An arginine stood among the leucines and isoleucines of one target helix, a positive charge in an otherwise greasy stretch of the binding site. The target was an MntA family adenylyltransferase from Bacillota, the antitoxin of a type VII toxin-antitoxin system, and the binder was a 65-residue miniprotein with three helices. All structures and outcomes here came from computational prediction, and real binding may differ.

Target sequence: MQGLGEKEIKLIINFLQERVNPLFILLFGSAAQDRLRADSDIDLAFLAEQKTEAWYRYQLAQELAELLQREVDLVDLREASTVLTAQIVGTGKIVFSRDEIARQWFFMRALKEYALLNERRQVILEAIKKRGRVYGEGCDYQ

Starting binder sequence: SLMKIRRRLEELLPEKIESGSLNEEELQRAVREVAEEFGMSEEEARQEAENFVVGKAAEVEKANQ

Structure prediction before any mutation:
Amino acid sequence: MQGLGEKEIKLIINFLQERVNPLFILLFGSAAQDRLRADSDIDLAFLAEQKTEAWYRYQLAQELAELLQREVDLVDLREASTVLTAQIVGTGKIVFSRDEIARQWFFMRALKEYALLNERRQVILEAIKKRGRVYGEGCDYQ
Amino acid sequence: SLMKIRRRLEELLPEKIESGSLNEEELQRAVREVAEEFGMSEEEARQEAENFVVGKAAEVEKANQ
């Protein structure tokens, strides 16, 4: 089995529904690409109506890991960086959605924000290369 | 996996990104460490490290607004 089975996916969906009531859930990483090995981590992302606290996400990931007998990484898309969000929505597999309109808007906004950041990508990388600074003029050196 | 690579990059680079003082030698050193640790090409590791730095810089800029 190169990907997660139907039983494991259903378990993940039910677990998260009961605890964070997500608008949608994605698998990403090796599980989304059907390259899951017996020792591979399970990478999950979700969007709920409110942000989740980091301590609670850690607890949920540990509980899921016990249920699935694998390490679990759990990402709250309300707190993920622009780049991480774009990587997840661009390569991930949607396994649950209860609000497809909200999911579509989130995806579109995520990709738009990434495109805007990418316009600045070369400026940031060039500053590192030429000046040893991440930020432009006016940034304090420490 | 992506999350493990990101956690490693958070160990190697966060102090320099937050201060704004990160040079090419330091970035490339992190790239080589990631490539070796995760068995990936330096080109692939470089792409992930660049993604991390760009994303983290954007987060720091938002916090300063």

That arginine was Arg121. In the starting model, the binder's third helix lay against it and against the target's Leu117, Ile124, Leu125 and Val83. The first helix covered the target's Phe28, Val75 and Leu84 and formed salt bridges with Asp41 and Asp73, while the loop after it ran past target residues 128 to 135. Each mutant was compared with the parent sequence, meaning the best design up to that point.

The first mutation, Glu48Arg, reversed a charge on the binder's third helix, where the glutamate only grazed the target's Gln87. It was predicted to be neutral, and the parent sequence was kept. The arginine found no stable partner, and the binder shifted, trading backbone hydrogen bonds with the target's Gly132, Val134 and Tyr135 for one with Arg131. Neither charge seemed to matter much here.

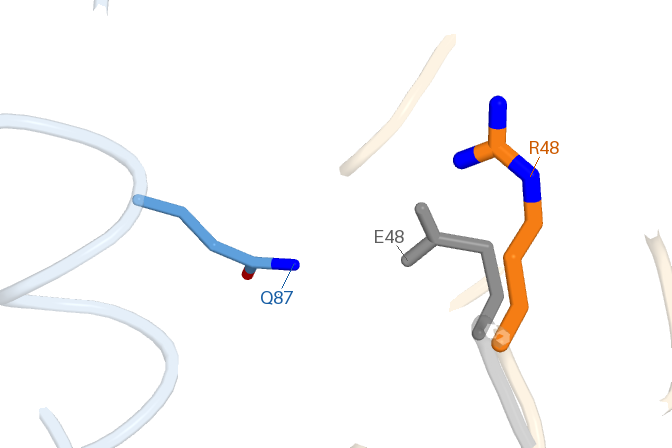
Glu48Arg beside the target's Gln87, with the old side chain in gray, the new one in orange and target residues in blue. These views use one predicted model apiece and draw its polar contacts as dashes; the text counts only contacts that most of the models share.

Further along that helix, Ala57Val enlarged a small side chain that rested against the target's Tyr135. This mutant scored above the parent sequence and replaced it. The valine lay against the target's Ile124, and the binder's Leu27 picked up Ile128, although Gly20 lost a backbone hydrogen bond and Glu61 lost touch with the target's Tyr135. The extra methyl groups probably gave a closer fit to the hydrophobic face of the target helix.

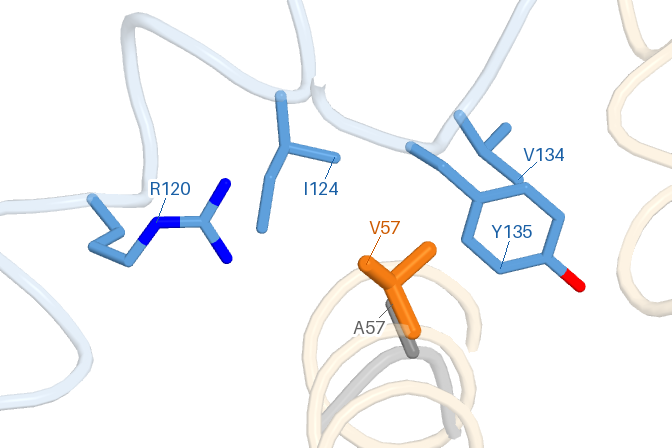
Ala57Val with the target's Arg120, Ile124, Val134 and Tyr135.

Gly20Asn added a side chain in the loop after the first helix, where the glycine by then had no lasting contact with the target. The mutant was predicted to bind better and became the parent sequence. Asn20 hydrogen-bonded to the target's Arg131 through both its backbone and its side chain. That may have outweighed the contacts lost between the binder's Leu2 and Leu27 and the target's Leu84 and Ile128.

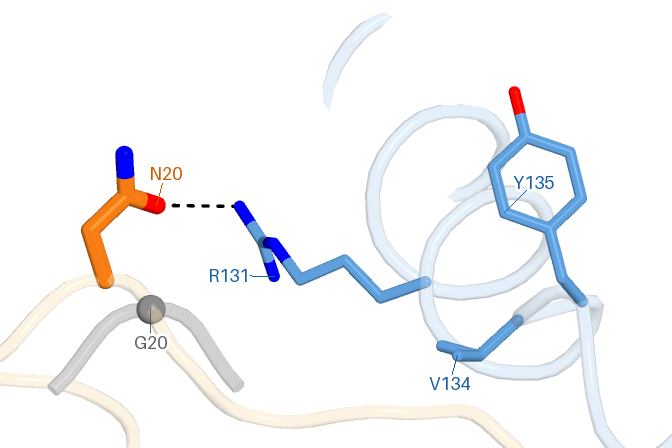
Gly20Asn with the target's Arg131, Val134 and Tyr135.

Val57Leu lengthened the side chain that now sat against the target's Ile124. It was predicted to be deleterious, so valine stayed. Despite its size, leucine only brushed Ile124, and Asn20 lost its side-chain bond to the target's Arg131. With valine ahead of both alanine and leucine, the position appeared to reward a particular compact shape more than sheer bulk.

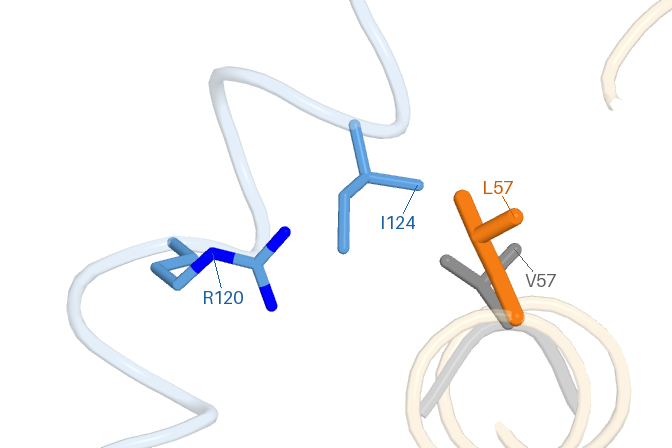
Val57Leu with the target's Arg120 and Ile124.

Arg7His and Glu24Tyr came together. On the first helix, Arg7 formed a salt bridge with the target's Asp73; on the second, Glu24 leaned on the target's Lys129 and shared a backbone hydrogen bond with Ile128. The double mutant scored below the parent sequence and was dropped. Histidine hardly reached Asp73, tyrosine kept the Lys129 contact without the backbone bond, and the binder's loop lost hydrogen bonds to Arg131. Either mutation could have been responsible.

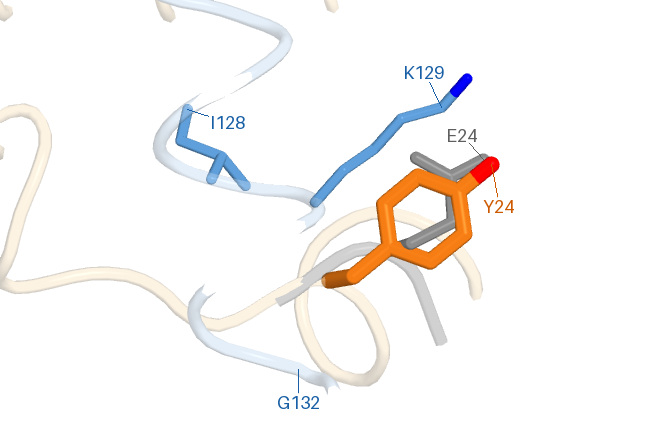
Glu24Tyr with the target's Ile128, Lys129 and Gly132.

Asn51Phe placed an aromatic ring on the third helix, where the asparagine touched the target's Val83 and hydrogen-bonded to Arg121. The mutant was predicted to bind far worse and was discarded. The ring made more contacts, reaching the target's Val83, Gln87 and Tyr114, but could not accept the hydrogen bond. The binder's loop also moved from Arg131 toward Arg133 and Val134. The added packing apparently could not make up for the lost polar link to Arg121.

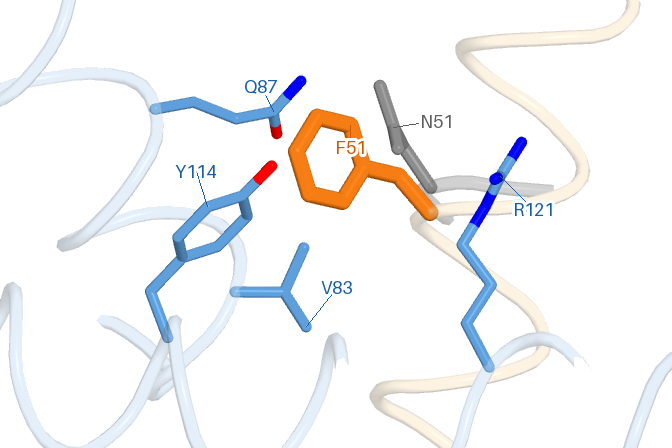
Asn51Phe with the target's Val83, Gln87, Tyr114 and Arg121.

Arg7Phe changed, on its own, the residue that paired with the target's Asp73. This mutant scored below the parent sequence, and arginine was retained. Phenylalanine made no persistent contact, and small packing gains at the binder's Leu2 and Leu27 did not compensate. Together with the histidine result, this suggested that Asp73 called for a long, positively charged partner.

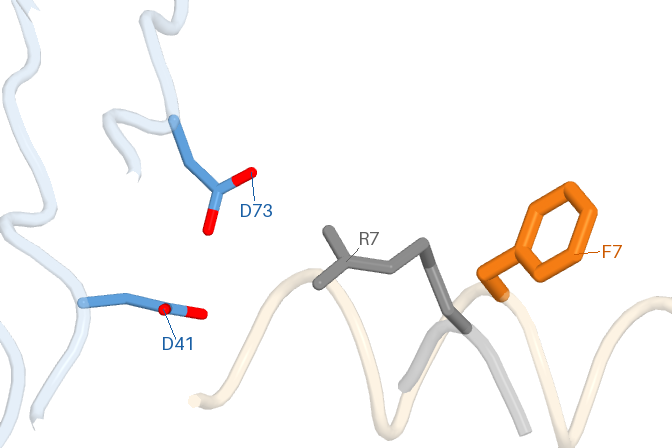
Arg7Phe with the target's Asp41 and Asp73.

Glu50Arg reversed the charge of a third-helix residue that formed a salt bridge with the target's Arg121 and lay against Leu125. The prediction was strongly deleterious, and the mutation was not kept. The new arginine still touched Leu125, but the salt bridge was gone, as was the backbone bond from the binder's Leu22 to the target's Arg131. Most likely the cost came from replacing an attraction to Arg121 with a repulsion.

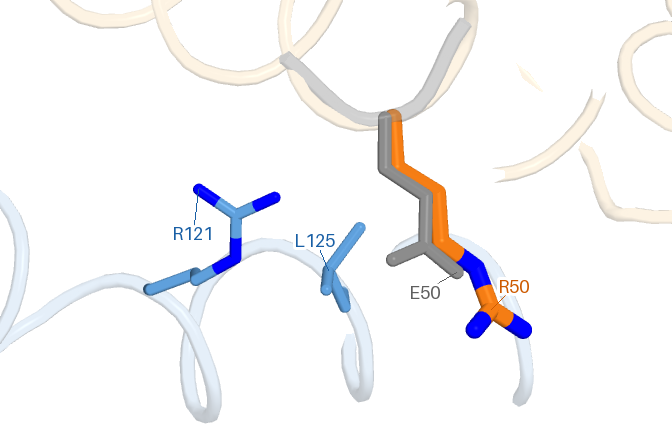
Glu50Arg with the target's Arg121 and Leu125.

Near the end of the third helix, Glu61Tyr was combined with Lys62Ala. Glu61 had a salt bridge to the target's Arg120, whereas Lys62 only skimmed Thr82 and Glu113. The pair was predicted to bind worse and was set aside. Neither new residue held on to the target, and the binder's loop again slid from Arg131 toward Arg133 and Val134. The lost salt bridge was the likelier cause, though the mutations were never separated.

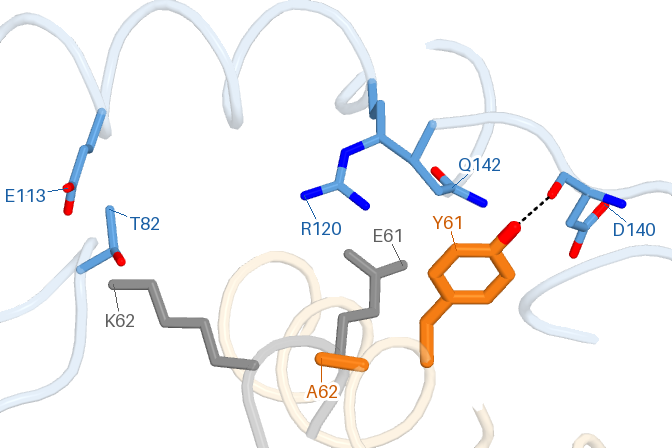
Glu61Tyr and Lys62Ala with the target's Thr82, Glu113, Arg120, Asp140 and Gln142.

Glu11Ala shortened a first-helix residue that had no regular contact with the target. The mutant scored below the parent sequence, which stayed in place. Alanine made no contact either, and nothing else changed at the interface, so the contacts did not explain this result.

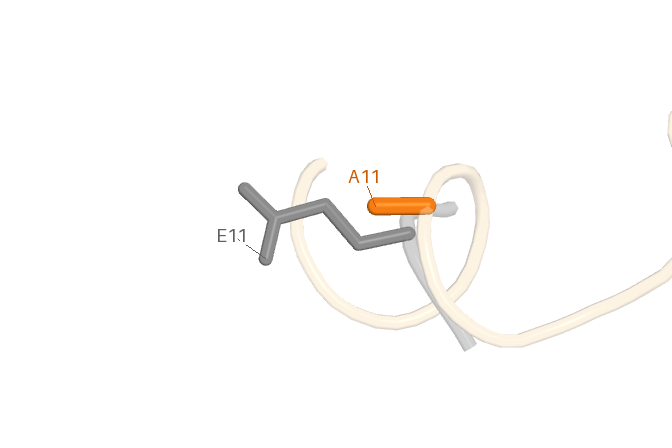
Glu11Ala, with no target residue near enough to be drawn.

Leu2Lys and Asn20Lys introduced two positive charges. Leu2 lightly touched the target's Phe28, Leu84 and Gln87, and Asn20 was hydrogen-bonded to Arg131. Together they were predicted to be deleterious, and neither was carried forward. Lys2 left the target, while Lys20 kept only the backbone bond to Arg131. Lysine may have been a poor match for the largely hydrophobic patch, for the neighboring arginine, or for both.

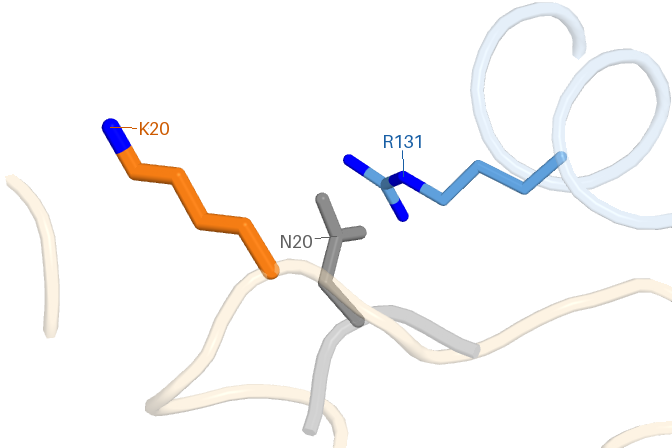
Asn20Lys with the target's Arg131.

Asn51Val put a small hydrophobic residue in place of the asparagine that lay against the target's Val83 and bonded to Arg121. This mutant scored far below the parent sequence and was rejected. Valine preserved the Val83 contact but not the hydrogen bond, and the binder's loop let go of Arg131, as it had with phenylalanine. Since both a small and a large nonpolar residue fared so poorly, the missing amide was a more plausible explanation than size.

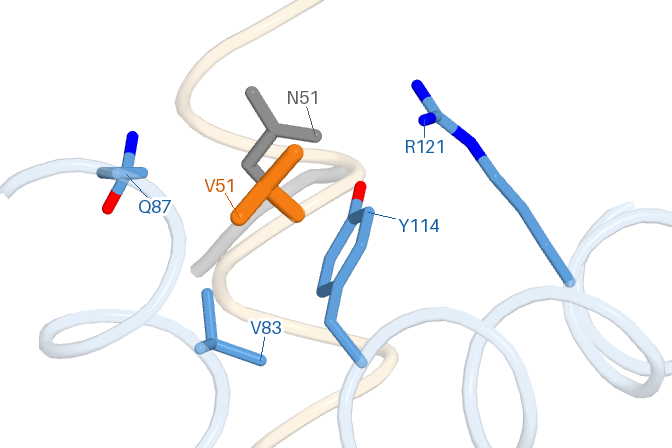
Asn51Val with the target's Val83, Gln87, Tyr114 and Arg121.

Arg6Trp and Glu15Pro both fell in the first helix, where Arg6 rested on the target's Leu84 and Glu15 had no steady partner on the target. Predicted binding was much worse, and the parent sequence stood. Tryptophan touched the target's Val83 as well as Leu84, proline touched nothing, and Asn20 lost its bonds to Arg131. Proline lacks the backbone NH that a helix relies on and may have distorted this one, but the mutant could not apportion the loss.

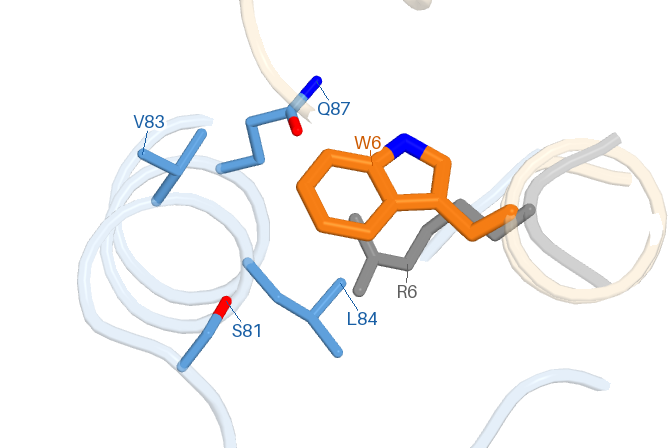
Arg6Trp with the target's Ser81, Val83, Leu84 and Gln87.

Gly55Asp added an acidic side chain to the third helix, at a glycine in only faint contact with the target's Ser81 and Val83. It was predicted to be beneficial, and the mutant became the parent sequence. The aspartate nestled against both residues and hydrogen-bonded to Ser81 and to the backbone of Thr82, Val83 and Leu84. These begin a target helix, where exposed NH groups and a partial positive charge suit a carboxylate, so Asp55 probably acted as a helix cap. The binder's loop meanwhile exchanged Arg131 for Arg133 and Val134, showing that this rearrangement could accompany a gain as well as a loss.

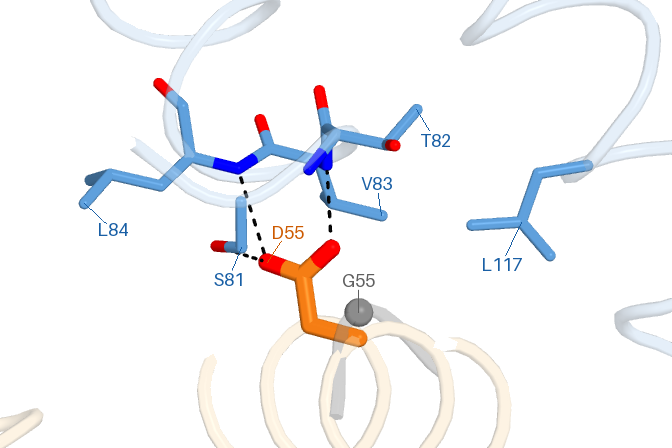
Gly55Asp with the target's Ser81, Thr82, Val83, Leu84 and Leu117.

Glu24Asp and Glu26Gln were conservative changes in the second helix. Glu24 was by now only loosely in touch with the target's Ile128 and Lys129, and Glu26 made no consistent contact. The double mutant scored above the parent sequence and took its place. Asp24 restored the backbone hydrogen bond with Ile128 and settled against Lys129, while Gln26 stayed off the target. Elsewhere, the binder's Ser1 engaged the target's Asp41, Leu22 regained its bond to Arg131, and Asn20 lost its contacts with residues 133 to 135. The second helix may have seated more snugly, but neither mutation could be credited alone.

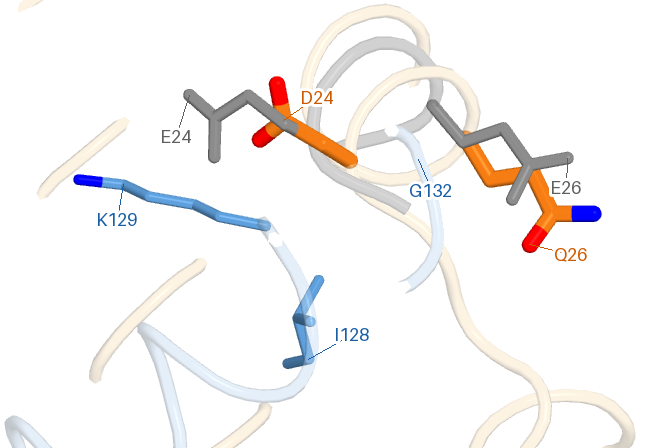
Glu24Asp and Glu26Gln with the target's Ile128, Lys129 and Gly132.

Arg6Trp was then made by itself, in a parent sequence whose Arg6 hydrogen-bonded to the target's Ser81 as well as touching Leu84. The mutant was predicted to bind worse, so arginine remained. Tryptophan again covered Val83 and Leu84, but the Ser81 bond disappeared, as did one between the binder's Glu48 and the target's Gln87; the binder's Lys62 gained one to Thr82. Arginine probably suited this spot by offering both an aliphatic stem and a polar tip. The milder loss hinted that proline had added to the earlier one, although the parent sequences differed.

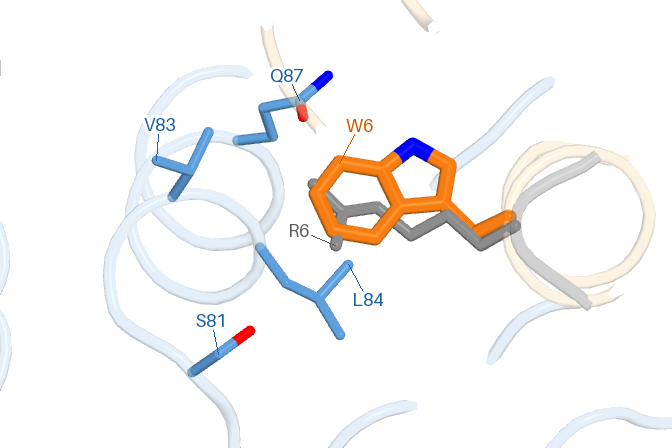
Arg6Trp with the target's Ser81, Val83, Leu84 and Gln87.

Glu50Arg was also made in this newer background, where the glutamate still paired with the target's Arg121 and touched Leu125. It scored far below the parent sequence and was not adopted. This time the binder could not be placed reliably on the target, so no new contacts could be read. The improvements made elsewhere evidently did not offset a positive charge facing Arg121.

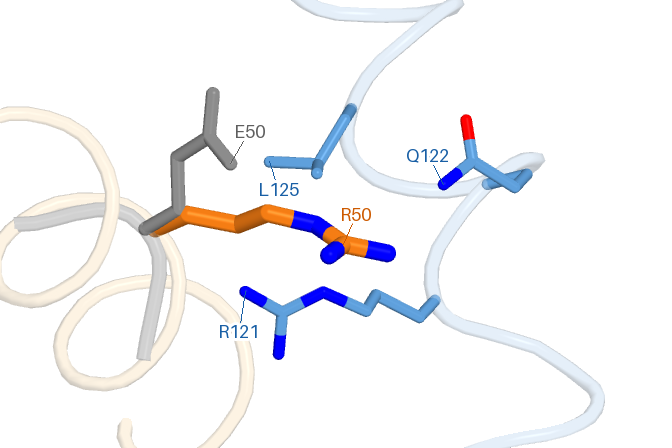
Glu50Arg laid onto the parent sequence's pose, with the target's Arg121, Gln122 and Leu125.

Ser1Lys was paired with Asp55Met. Ser1 hydrogen-bonded to the target's Asp41, and Asp55 held Ser81 and the backbone of Thr82 to Leu84. The combination was predicted to be severely deleterious and was abandoned. The binder's position was again too uncertain to interpret. Methionine could not have capped the target helix as a carboxylate does, which made it the likelier cause, but a contribution from Lys1 could not be excluded.

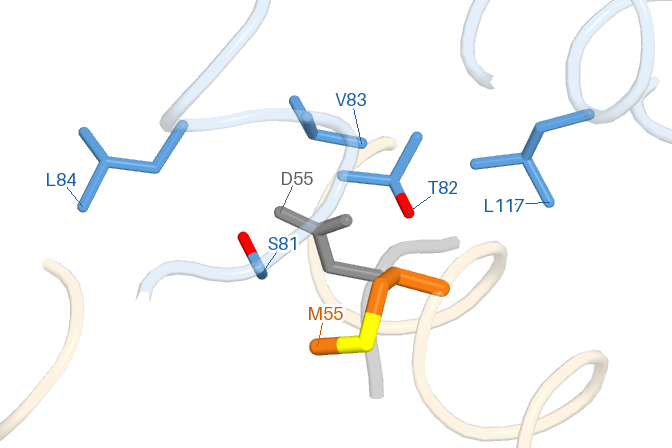
Asp55Met with the target's Ser81, Thr82, Val83, Leu84 and Leu117.

The best design overall therefore carried Gly20Asn, Glu24Asp, Glu26Gln, Gly55Asp and Ala57Val. It scored far above the starting binder, and its interface was modelled with confidence.

Final binder sequence: SLMKIRRRLEELLPEKIESNSLNDEQLQRAVREVAEEFGMSEEEARQEAENFVVDKVAEVEKANQ

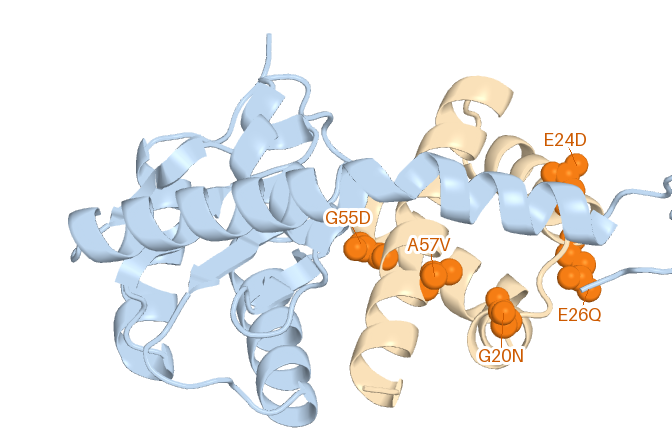
The final complex, with the target in pale blue, the binder in pale orange and the side chains that differ from the start as orange spheres.

Above all, the predictions favored polar partners for the target's Arg121: an acidic residue at binder position 50 and a hydrogen-bond acceptor such as asparagine at 51. They also favored aspartate at 55, facing the start of the target helix at Thr82 to Leu84, and a compact valine at 57 against Ile124. Arg7 opposite the target's Asp73 and Arg6 beside Ser81 and Leu84 were preferred to the replacements tried, as was Glu61 opposite Arg120, on weaker evidence. The binder's Met3, Leu22, Val54 and Ala58 supplied hydrophobic packing throughout but were never varied. Asn20 and the Asp24 and Gln26 pair were favored as well, though contacts in that region shifted too often to define a firm requirement.

The changes to avoid, by these predictions, were a positive charge at 50, nonpolar residues at 51, leucine at 57, and probably methionine at 55 or proline in the first helix. Trading a well-placed salt bridge or hydrogen bond for an aromatic ring was consistently disfavored, even when the ring touched more of the target.